# Reshaping a minibinder against a Croceicoccus cupin

The target was a cupin from Croceicoccus.

Target sequence: MVVVSESDVMVREPPPHGAIGMSTAYRISDAAPQPRTMEFRRRVLDVGAAIGEHPISHDEVYYVTAGEGVVISDGVEAALKPGMAAYLYEGAVVGMRQTGDAPLSIIIAYPVAAK

Starting binder: NREKRRLQAELTRLIAEARRGVEENDEAAFLKHYIAALRVWGKLQQMSQADPGDLALAAFVFQARQTLRELLRQAGPDSSN

Predicted structure:
Amino acid sequence: MVVVSESDVMVREPPPHGAIGMSTAYRISDAAPQPRTMEFRRRVLDVGAAIGEHPISHDEVYYVTAGEGVVISDGVEAALKPGMAAYLYEGAVVGMRQTGDAPLSIIIAYPVAAK
Amino acid sequence: NREKRRLQAELTRLIAEARRGVEENDEAAFLKHYIAALRVWGKLQQMSQADPGDLALAAFVFQARQTLRELLRQAGPDSSN
């Protein structure tokens, strides 16, 4: 068992994939030794920030814990607010942008190939 | 109908361009055309869901998505988040 405080894995960085603005990344599952079969992360997008559109090579979930945003999948947009999740399929082109007046906090979870 | 056919032709063209990107090992060209292809695919998928009696469109949408998944696996770009 590995127990992680997200404050120990906090990094300030631009959101990934040719993105807009800044974010705070909590790469929680990085604390688990290899091999692992899933990633579990939290990312807070600053106001006006976005994760750029990119293809995903696995299924992926975005779950909103605070703030509001718009998820994009293959050009189709959906608004997300706290308690909502988007299930995203392998091969999709996915992006996420913050909306409203507060930072957007999302939990990001996806499987990884074992080894 | 005309819009469905236009989008189907556009998707076919974008898939061919994405495939050429894979064949030439041109990651930037692949990503550009793949992303554009998935946007067109998304529109066609919405149209198919709105018209479930159009079985030919449903088959086209399904097959195009499988082709795009195969191309992505061949290209292998980083999707870390």
């Amino acid at each position: 068992m590995v127990v992680v405080s997200e404050s120990d894995v906090m990094v300030r960085e631009p959101p990934p994939h040719g993105a807009i603005g800044m974010s705070t990344a909590y790469r929680i599952s990085d604390a688990a030794p290899q091999p692992r079969t899933m990633e579990f992360r939290r990312r807070v997008l600053d106001v006006g920030a976005a994760i750029g559109e990119h293809p995903i090579s696995h299924d992926e979930v975005y779950y909103v814990t605070a703030g509001e945003g718009v998820v994009i999948s293959d050009g189709v947009e959906a608004a997300l607010k706290p308690g909502m999740a988007a299930y995203l399929y392998e091969g999709a082109v996915v992006g996420m942008r913050q909306t409203g007046d507060a930072p957007l906090s999302i939990i990001i979870a996806y499987p990884v190939a074992a080894k | 109908n005309r819009e469905k056919r236009r989008l189907q032709a556009e998707l076919t063209r974008l898939i061919a361009e994405a495939r050429r990107g894979v064949e030439e090992n041109d990651e930037a060209a692949f990503l550009k055309h793949y992303i554009a292809a998935l946007r067109v695919w998304g529109k066609l998928q919405q149209m198919s869901q709105a018209d479930p009696g159009d079985l030919a469109l449903a088959a086209f949408v399904f097959q195009a998505r499988q082709t795009l998944r195969e191309l992505l696996r061949q290209a292998g770009p980083d999707s870390s988040n």

All structures and binding changes described here were computed predictions, not laboratory measurements.

## The binder's second helix

In simulations of the complex, the Ile35→Leu + Leu38→Glu + Trp41→His mutant bound less favorably than the starting design. Binder Ile35 had rested on the target's Val93, and Leu38 on its Asp74 and Val93, while Trp41 only grazed Asp74. The mutant could not be placed reliably, so repulsion between Glu38 and Asp74 remained just one possible cause. The starting sequence stayed the working design.

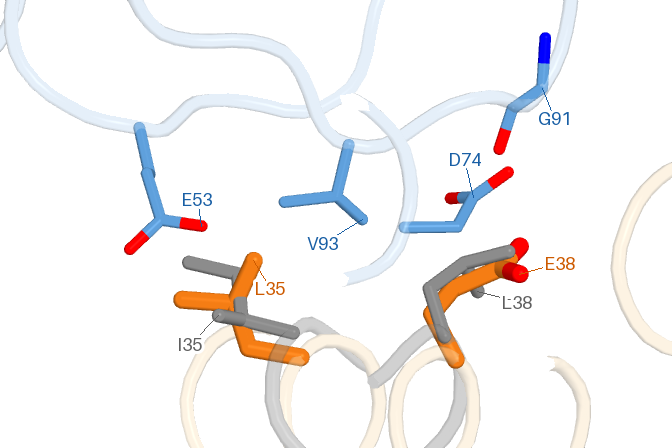
Leu38→Glu and Ile35→Leu, with old side chains in gray, new ones in orange, and target Glu53, Asp74, Gly91 and Val93 in blue. Throughout, dashed lines are the polar contacts of just the one model drawn; a bond that most other predictions lack is treated as absent in the text.

## The third helix and the tail

Set against the working design, Arg69→Asn + Asn81→Glu was predicted to bind more weakly. Binder Arg69 had formed a salt bridge with target Glu90, and Asn81 had hydrogen-bonded to target Glu60 and Tyr62. No dependable pose emerged, but losing a charge pair and bringing an acid toward Glu60 could both have hurt.

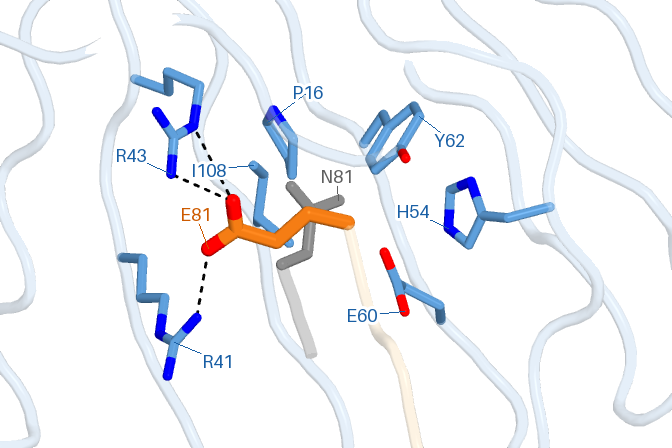
Asn81→Glu among target residues including Arg43, Glu60, Tyr62 and Ile108.

As for Leu72→Phe + Asp78→Glu, the modelled binder held the target more loosely. Its Leu72 had lain against target Pro55, while Asp78 scarcely reached target His17. An aromatic ring may have fitted poorly against the proline, though the mutant's position was too uncertain to tell.

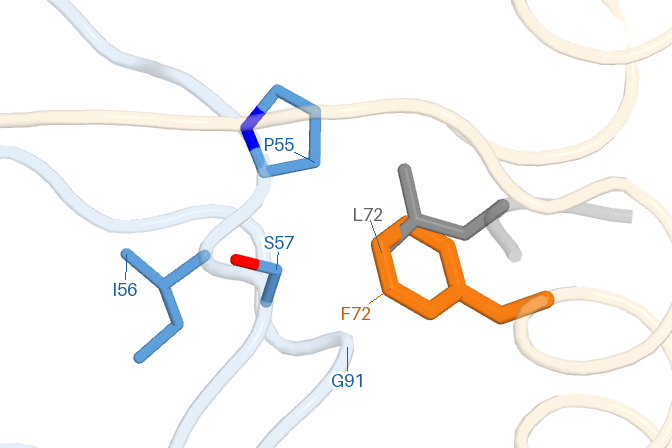
Leu72→Phe beside target Pro55, Ile56, Ser57 and Gly91.

Introducing Arg65→Lys + Pro77→Lys lowered predicted binding. Binder Arg65 had made a salt bridge with target Asp74, and Pro77 had brushed target Pro55. Lysine keeps arginine's charge but lacks its broad hydrogen-bonding group, and removing proline can loosen a loop. Without a trustworthy pose, neither explanation could be singled out.

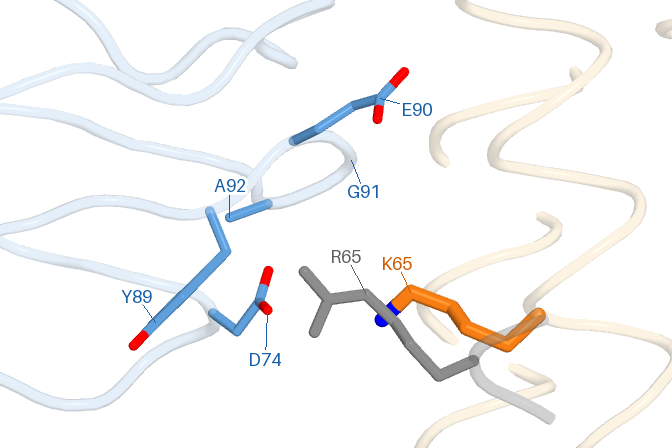
Arg65→Lys with target Asp74 and the stretch from Tyr89 to Ala92.

## The margins of the interface

With Ala18→Val + Gly76→Lys, computed binding was enhanced. Neither position, in the binder's first helix and tail respectively, touched the target steadily before or after, and binder Ser79 lost a hydrogen bond to target Ser57. The contacts did not explain the gain. Both replacements entered the working design.

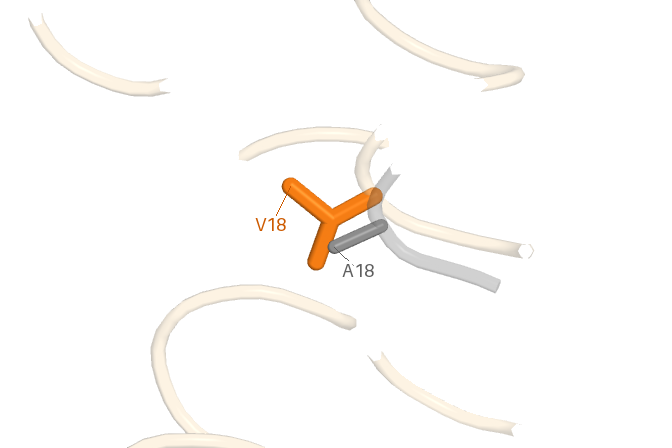
Ala18→Val, with no target residue near enough to be drawn.

## The surface around target Val93, Asp74 and Glu53

Predicted binding by the Ile35→Asn + Arg65→Asn mutant trailed that of the working design. The complex was left uncertain, but small, neutral, polar asparagine was probably a poor substitute both for isoleucine against target Val93 and for arginine opposite target Asp74.

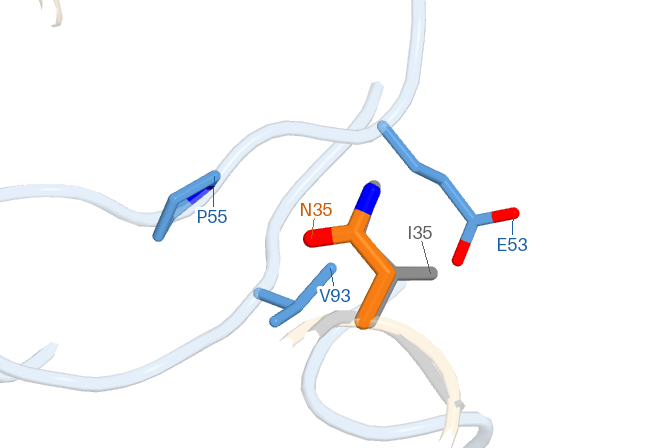
Ile35→Asn near target Glu53, Pro55 and Val93.

In simulations, Leu38→Tyr + Trp41→Tyr + Ser79→Pro bound about as favorably as the working design. Tyr38 kept leucine's contacts, reached target Gly91 and Ala92, and hydrogen-bonded to target Asp74, which Tyr41 only skimmed, like the tryptophan before it. Pro79 gave up serine's hydrogen bond to target His58 and its packing against Ile56, while binder Asn81 lost a backbone hydrogen bond to target Tyr110. Gains on the helix may have offset losses in the tail. The mutant was not kept.

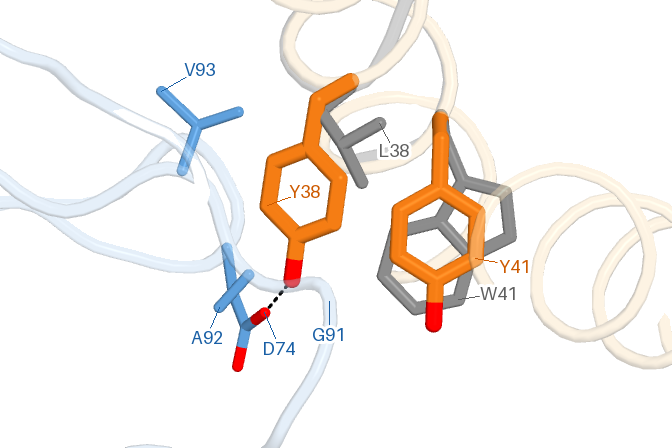
Leu38→Tyr and Trp41→Tyr with target Asp74, Gly91, Ala92 and Val93.

Compared with the working design, the Ile35→Tyr mutant was predicted to bind far more weakly. This replacement alone left the binder without a reliable pose. Leucine and asparagine had also fared poorly here, albeit alongside other changes, suggesting that the spot against target Val93 suited isoleucine's compact, β-branched shape.

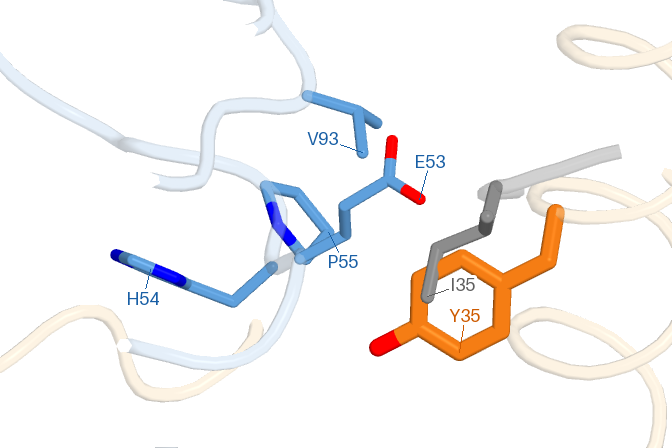
Ile35→Tyr beside target Glu53, His54, Pro55 and Val93.

As for Leu31→Ile + Arg39→Tyr, the modelled binder held the target more tightly. Ile31 still sat against target Pro55. Tyr39 traded arginine's salt bridge with target Glu53 for a hydrogen bond, and lay against both Glu53 and Gly75. Elsewhere, binder Ile35 reached Pro55 and the tail gained hydrogen bonds to target Ser57, although Arg69 lost its salt bridge with target Glu90. The ring's added packing plausibly helped, but neither replacement was tested alone. Both were carried forward.

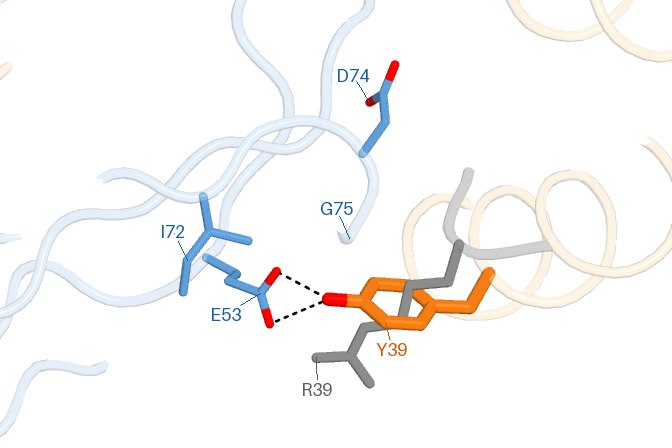
Arg39→Tyr with target Glu53, Ile72, Asp74 and Gly75.

Introducing Leu38→Ser raised predicted binding greatly. Where leucine had pressed a nonpolar side chain against target Asp74, serine offered a hydrogen bond and still touched target Val93. Binder Trp41 now settled against Asp74 and Tyr34 against target Gly91, whose backbone accepted a hydrogen bond from binder Arg65. Some contacts went, including that of Ile35 with target Pro55. Removing greasy bulk beside the acid probably let the neighbors seat better. Ser38 joined the working design.

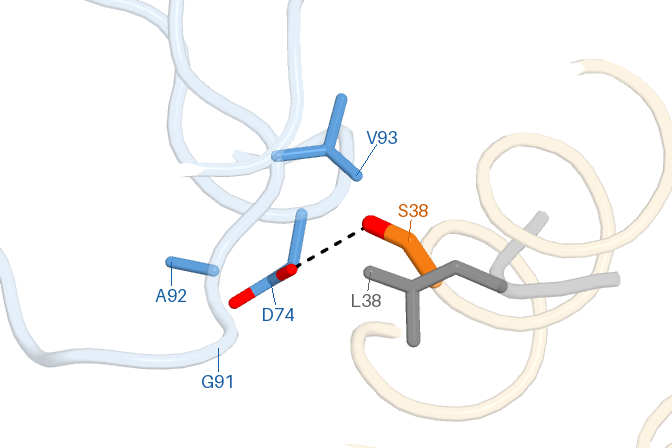
Leu38→Ser facing target Asp74, Gly91, Ala92 and Val93.

## Target Pro55 and the site of the binder's tail

With Leu72→Tyr + Asn81→Ser, computed binding was sharply diminished. Tyr72 stayed on target Pro55 and also reached Ser57. Asn81 had hydrogen-bonded to the target's Glu60 and Tyr62, made backbone hydrogen bonds to its Arg43 and Tyr110, and leaned on its Ile108. Ser81 merely brushed target His17 and His54. Losing this anchor seemed the likeliest cause, though binder Ser38 also lost its hydrogen bond to target Asp74.

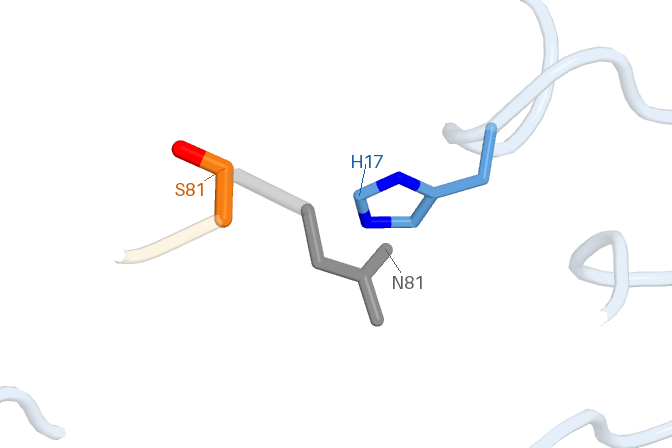
Asn81→Ser near target His17, with the old binder laid onto the new pose.

Predicted binding by Ile31→Met + Arg65→Gly + Leu72→Asn fell short of the working design's. Met31 preserved the contact with target Pro55, whereas Asn72 exchanged it for a hydrogen bond to the backbone of target Ile56. Gly65 surrendered arginine's links to target Asp74 and Gly91, and the Ser38 hydrogen bond disappeared again. New contacts from binder Pro77 apparently could not compensate.

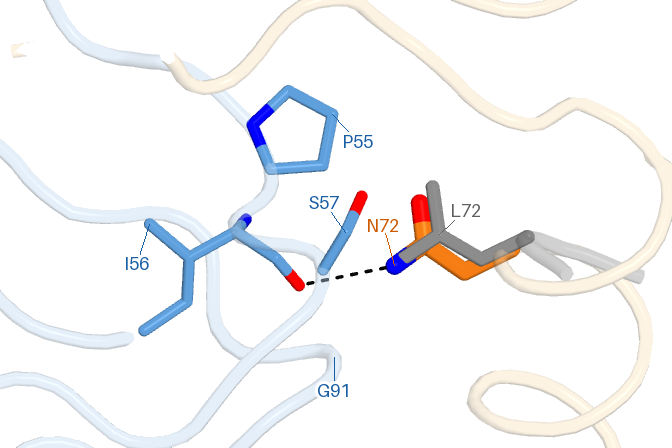
Leu72→Asn beside target Pro55, Ile56, Ser57 and Gly91.

## The helices opposite target Asp74, Val76 and Glu90

In simulations, Ser38→Asp + Arg69→His + Asp78→Val bound far less favorably than the working design. Asp38 put a negative charge close to target Asp74, where serine had hydrogen-bonded. His69 touched target Gly91 instead of holding Glu90, and Val78 remained at the fringe of target His17. Binder Tyr39 also let go of target Glu53, although the tail gained contacts. Charge repulsion probably contributed, as suspected for Glu38, but neither acid was tested alone.

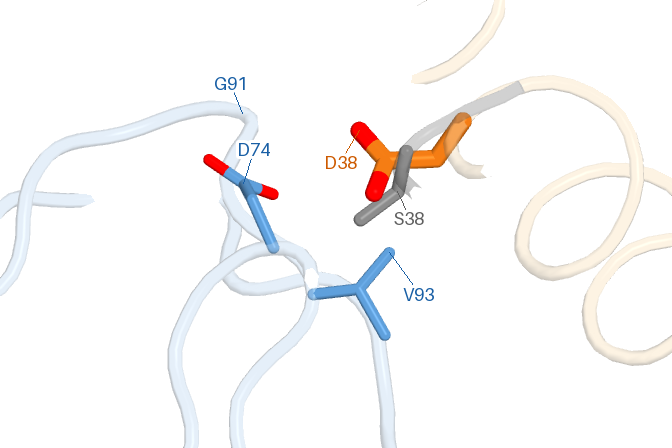
Ser38→Asp with target Asp74, Gly91 and Val93.

Against the working design, Arg13→Ala + Ile31→Leu + Ser38→Gly was predicted to bind more tightly. Binder position 13 had no lasting target contact either way, and the restored Leu31 still met target Pro55. Gly38 gave up serine's hydrogen bond and hardly touched target Asp74 or Val93, while binder Ser79 slipped off target Ile56. These contacts did not account for the gain, but hinted that removing leucine had mattered more than adding a hydroxyl. All three replacements were kept.

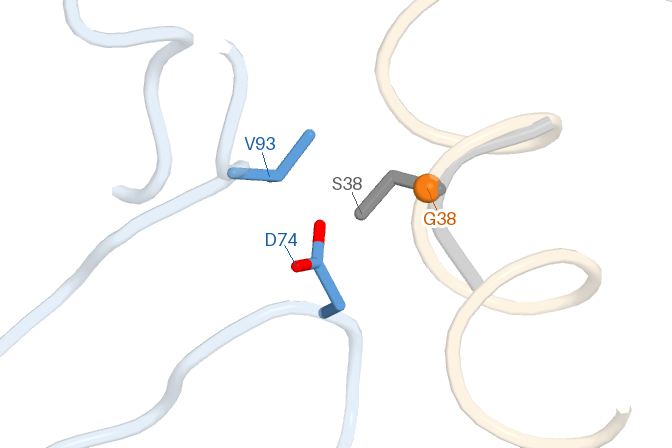
Ser38→Gly opposite target Asp74 and Val93.

As for Gln46→Met, the modelled binder held the target much as the working design did. Both side chains rested on target Val76, so a more hydrophobic residue of similar length apparently added little. Gln46 stayed.

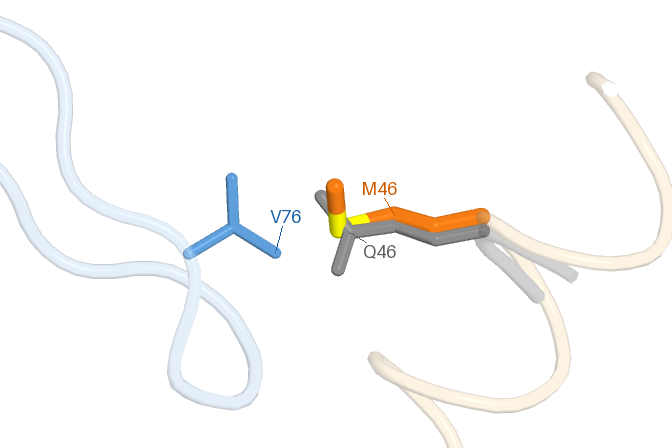
Gln46→Met next to target Val76.

Introducing Gln46→His + Arg65→His lowered predicted binding greatly. His46 no longer held target Val76. His65 lost the salt bridge with target Asp74 and the hydrogen bond to Gly91, only grazing target Glu90 and Gly91. Binder Arg69 traded its contacts with Glu90 for a salt bridge to it. Histidine, shorter and mostly uncharged, probably could not stand in for Arg65, though the two replacements' effects were not separated.

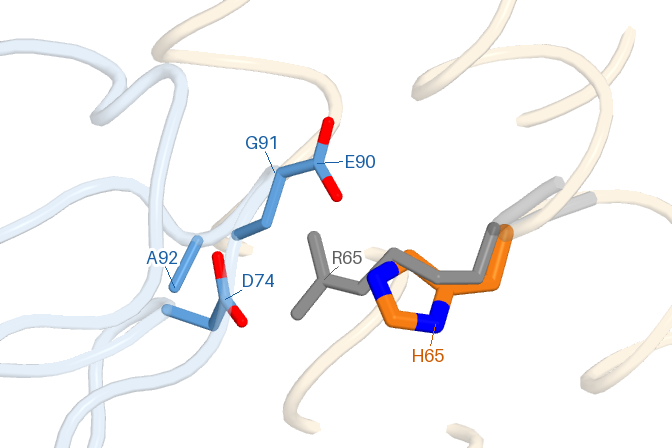
Arg65→His with target Asp74, Glu90, Gly91 and Ala92.

## The interface as a whole

The best design carried Arg13→Ala + Ala18→Val + Leu38→Gly + Arg39→Tyr + Gly76→Lys. It was predicted to bind far better than the starting design, with a confidently modelled interface.

Final binder: NREKRRLQAELTALIAEVRRGVEENDEAAFLKHYIAAGYVWGKLQQMSQADPGDLALAAFVFQARQTLRELLRQAKPDSSN

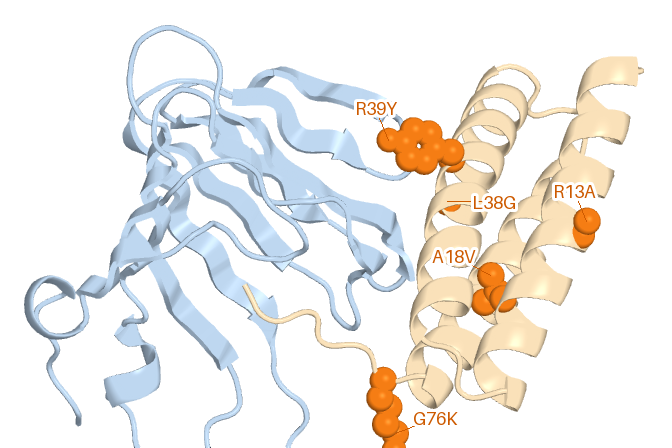
The final complex, with the target in pale blue, the binder in pale orange and the side chains that differ from the start as orange spheres.

The predictions favored a binder that covered the target's Pro55 and Val93 with hydrophobic side chains: Leu31, Tyr34, Ile35 and Leu72. Around these, the target's acids needed partners, with binder Tyr39 on Glu53, Arg65 and Trp41 on Asp74, and Arg69 and Arg73 on Glu90. In the tail, Asn81 supplied an amide for target Glu60 and Tyr62. Binder position 38 did best when small and uncharged, as serine or glycine, while position 46 accepted glutamine or methionine.

The predictions disfavored tyrosine at binder position 35 most directly. On the evidence of combined replacements, they also argued against acids at position 38 and against giving up Ile35, Arg65, Arg69, Leu72 or Asn81.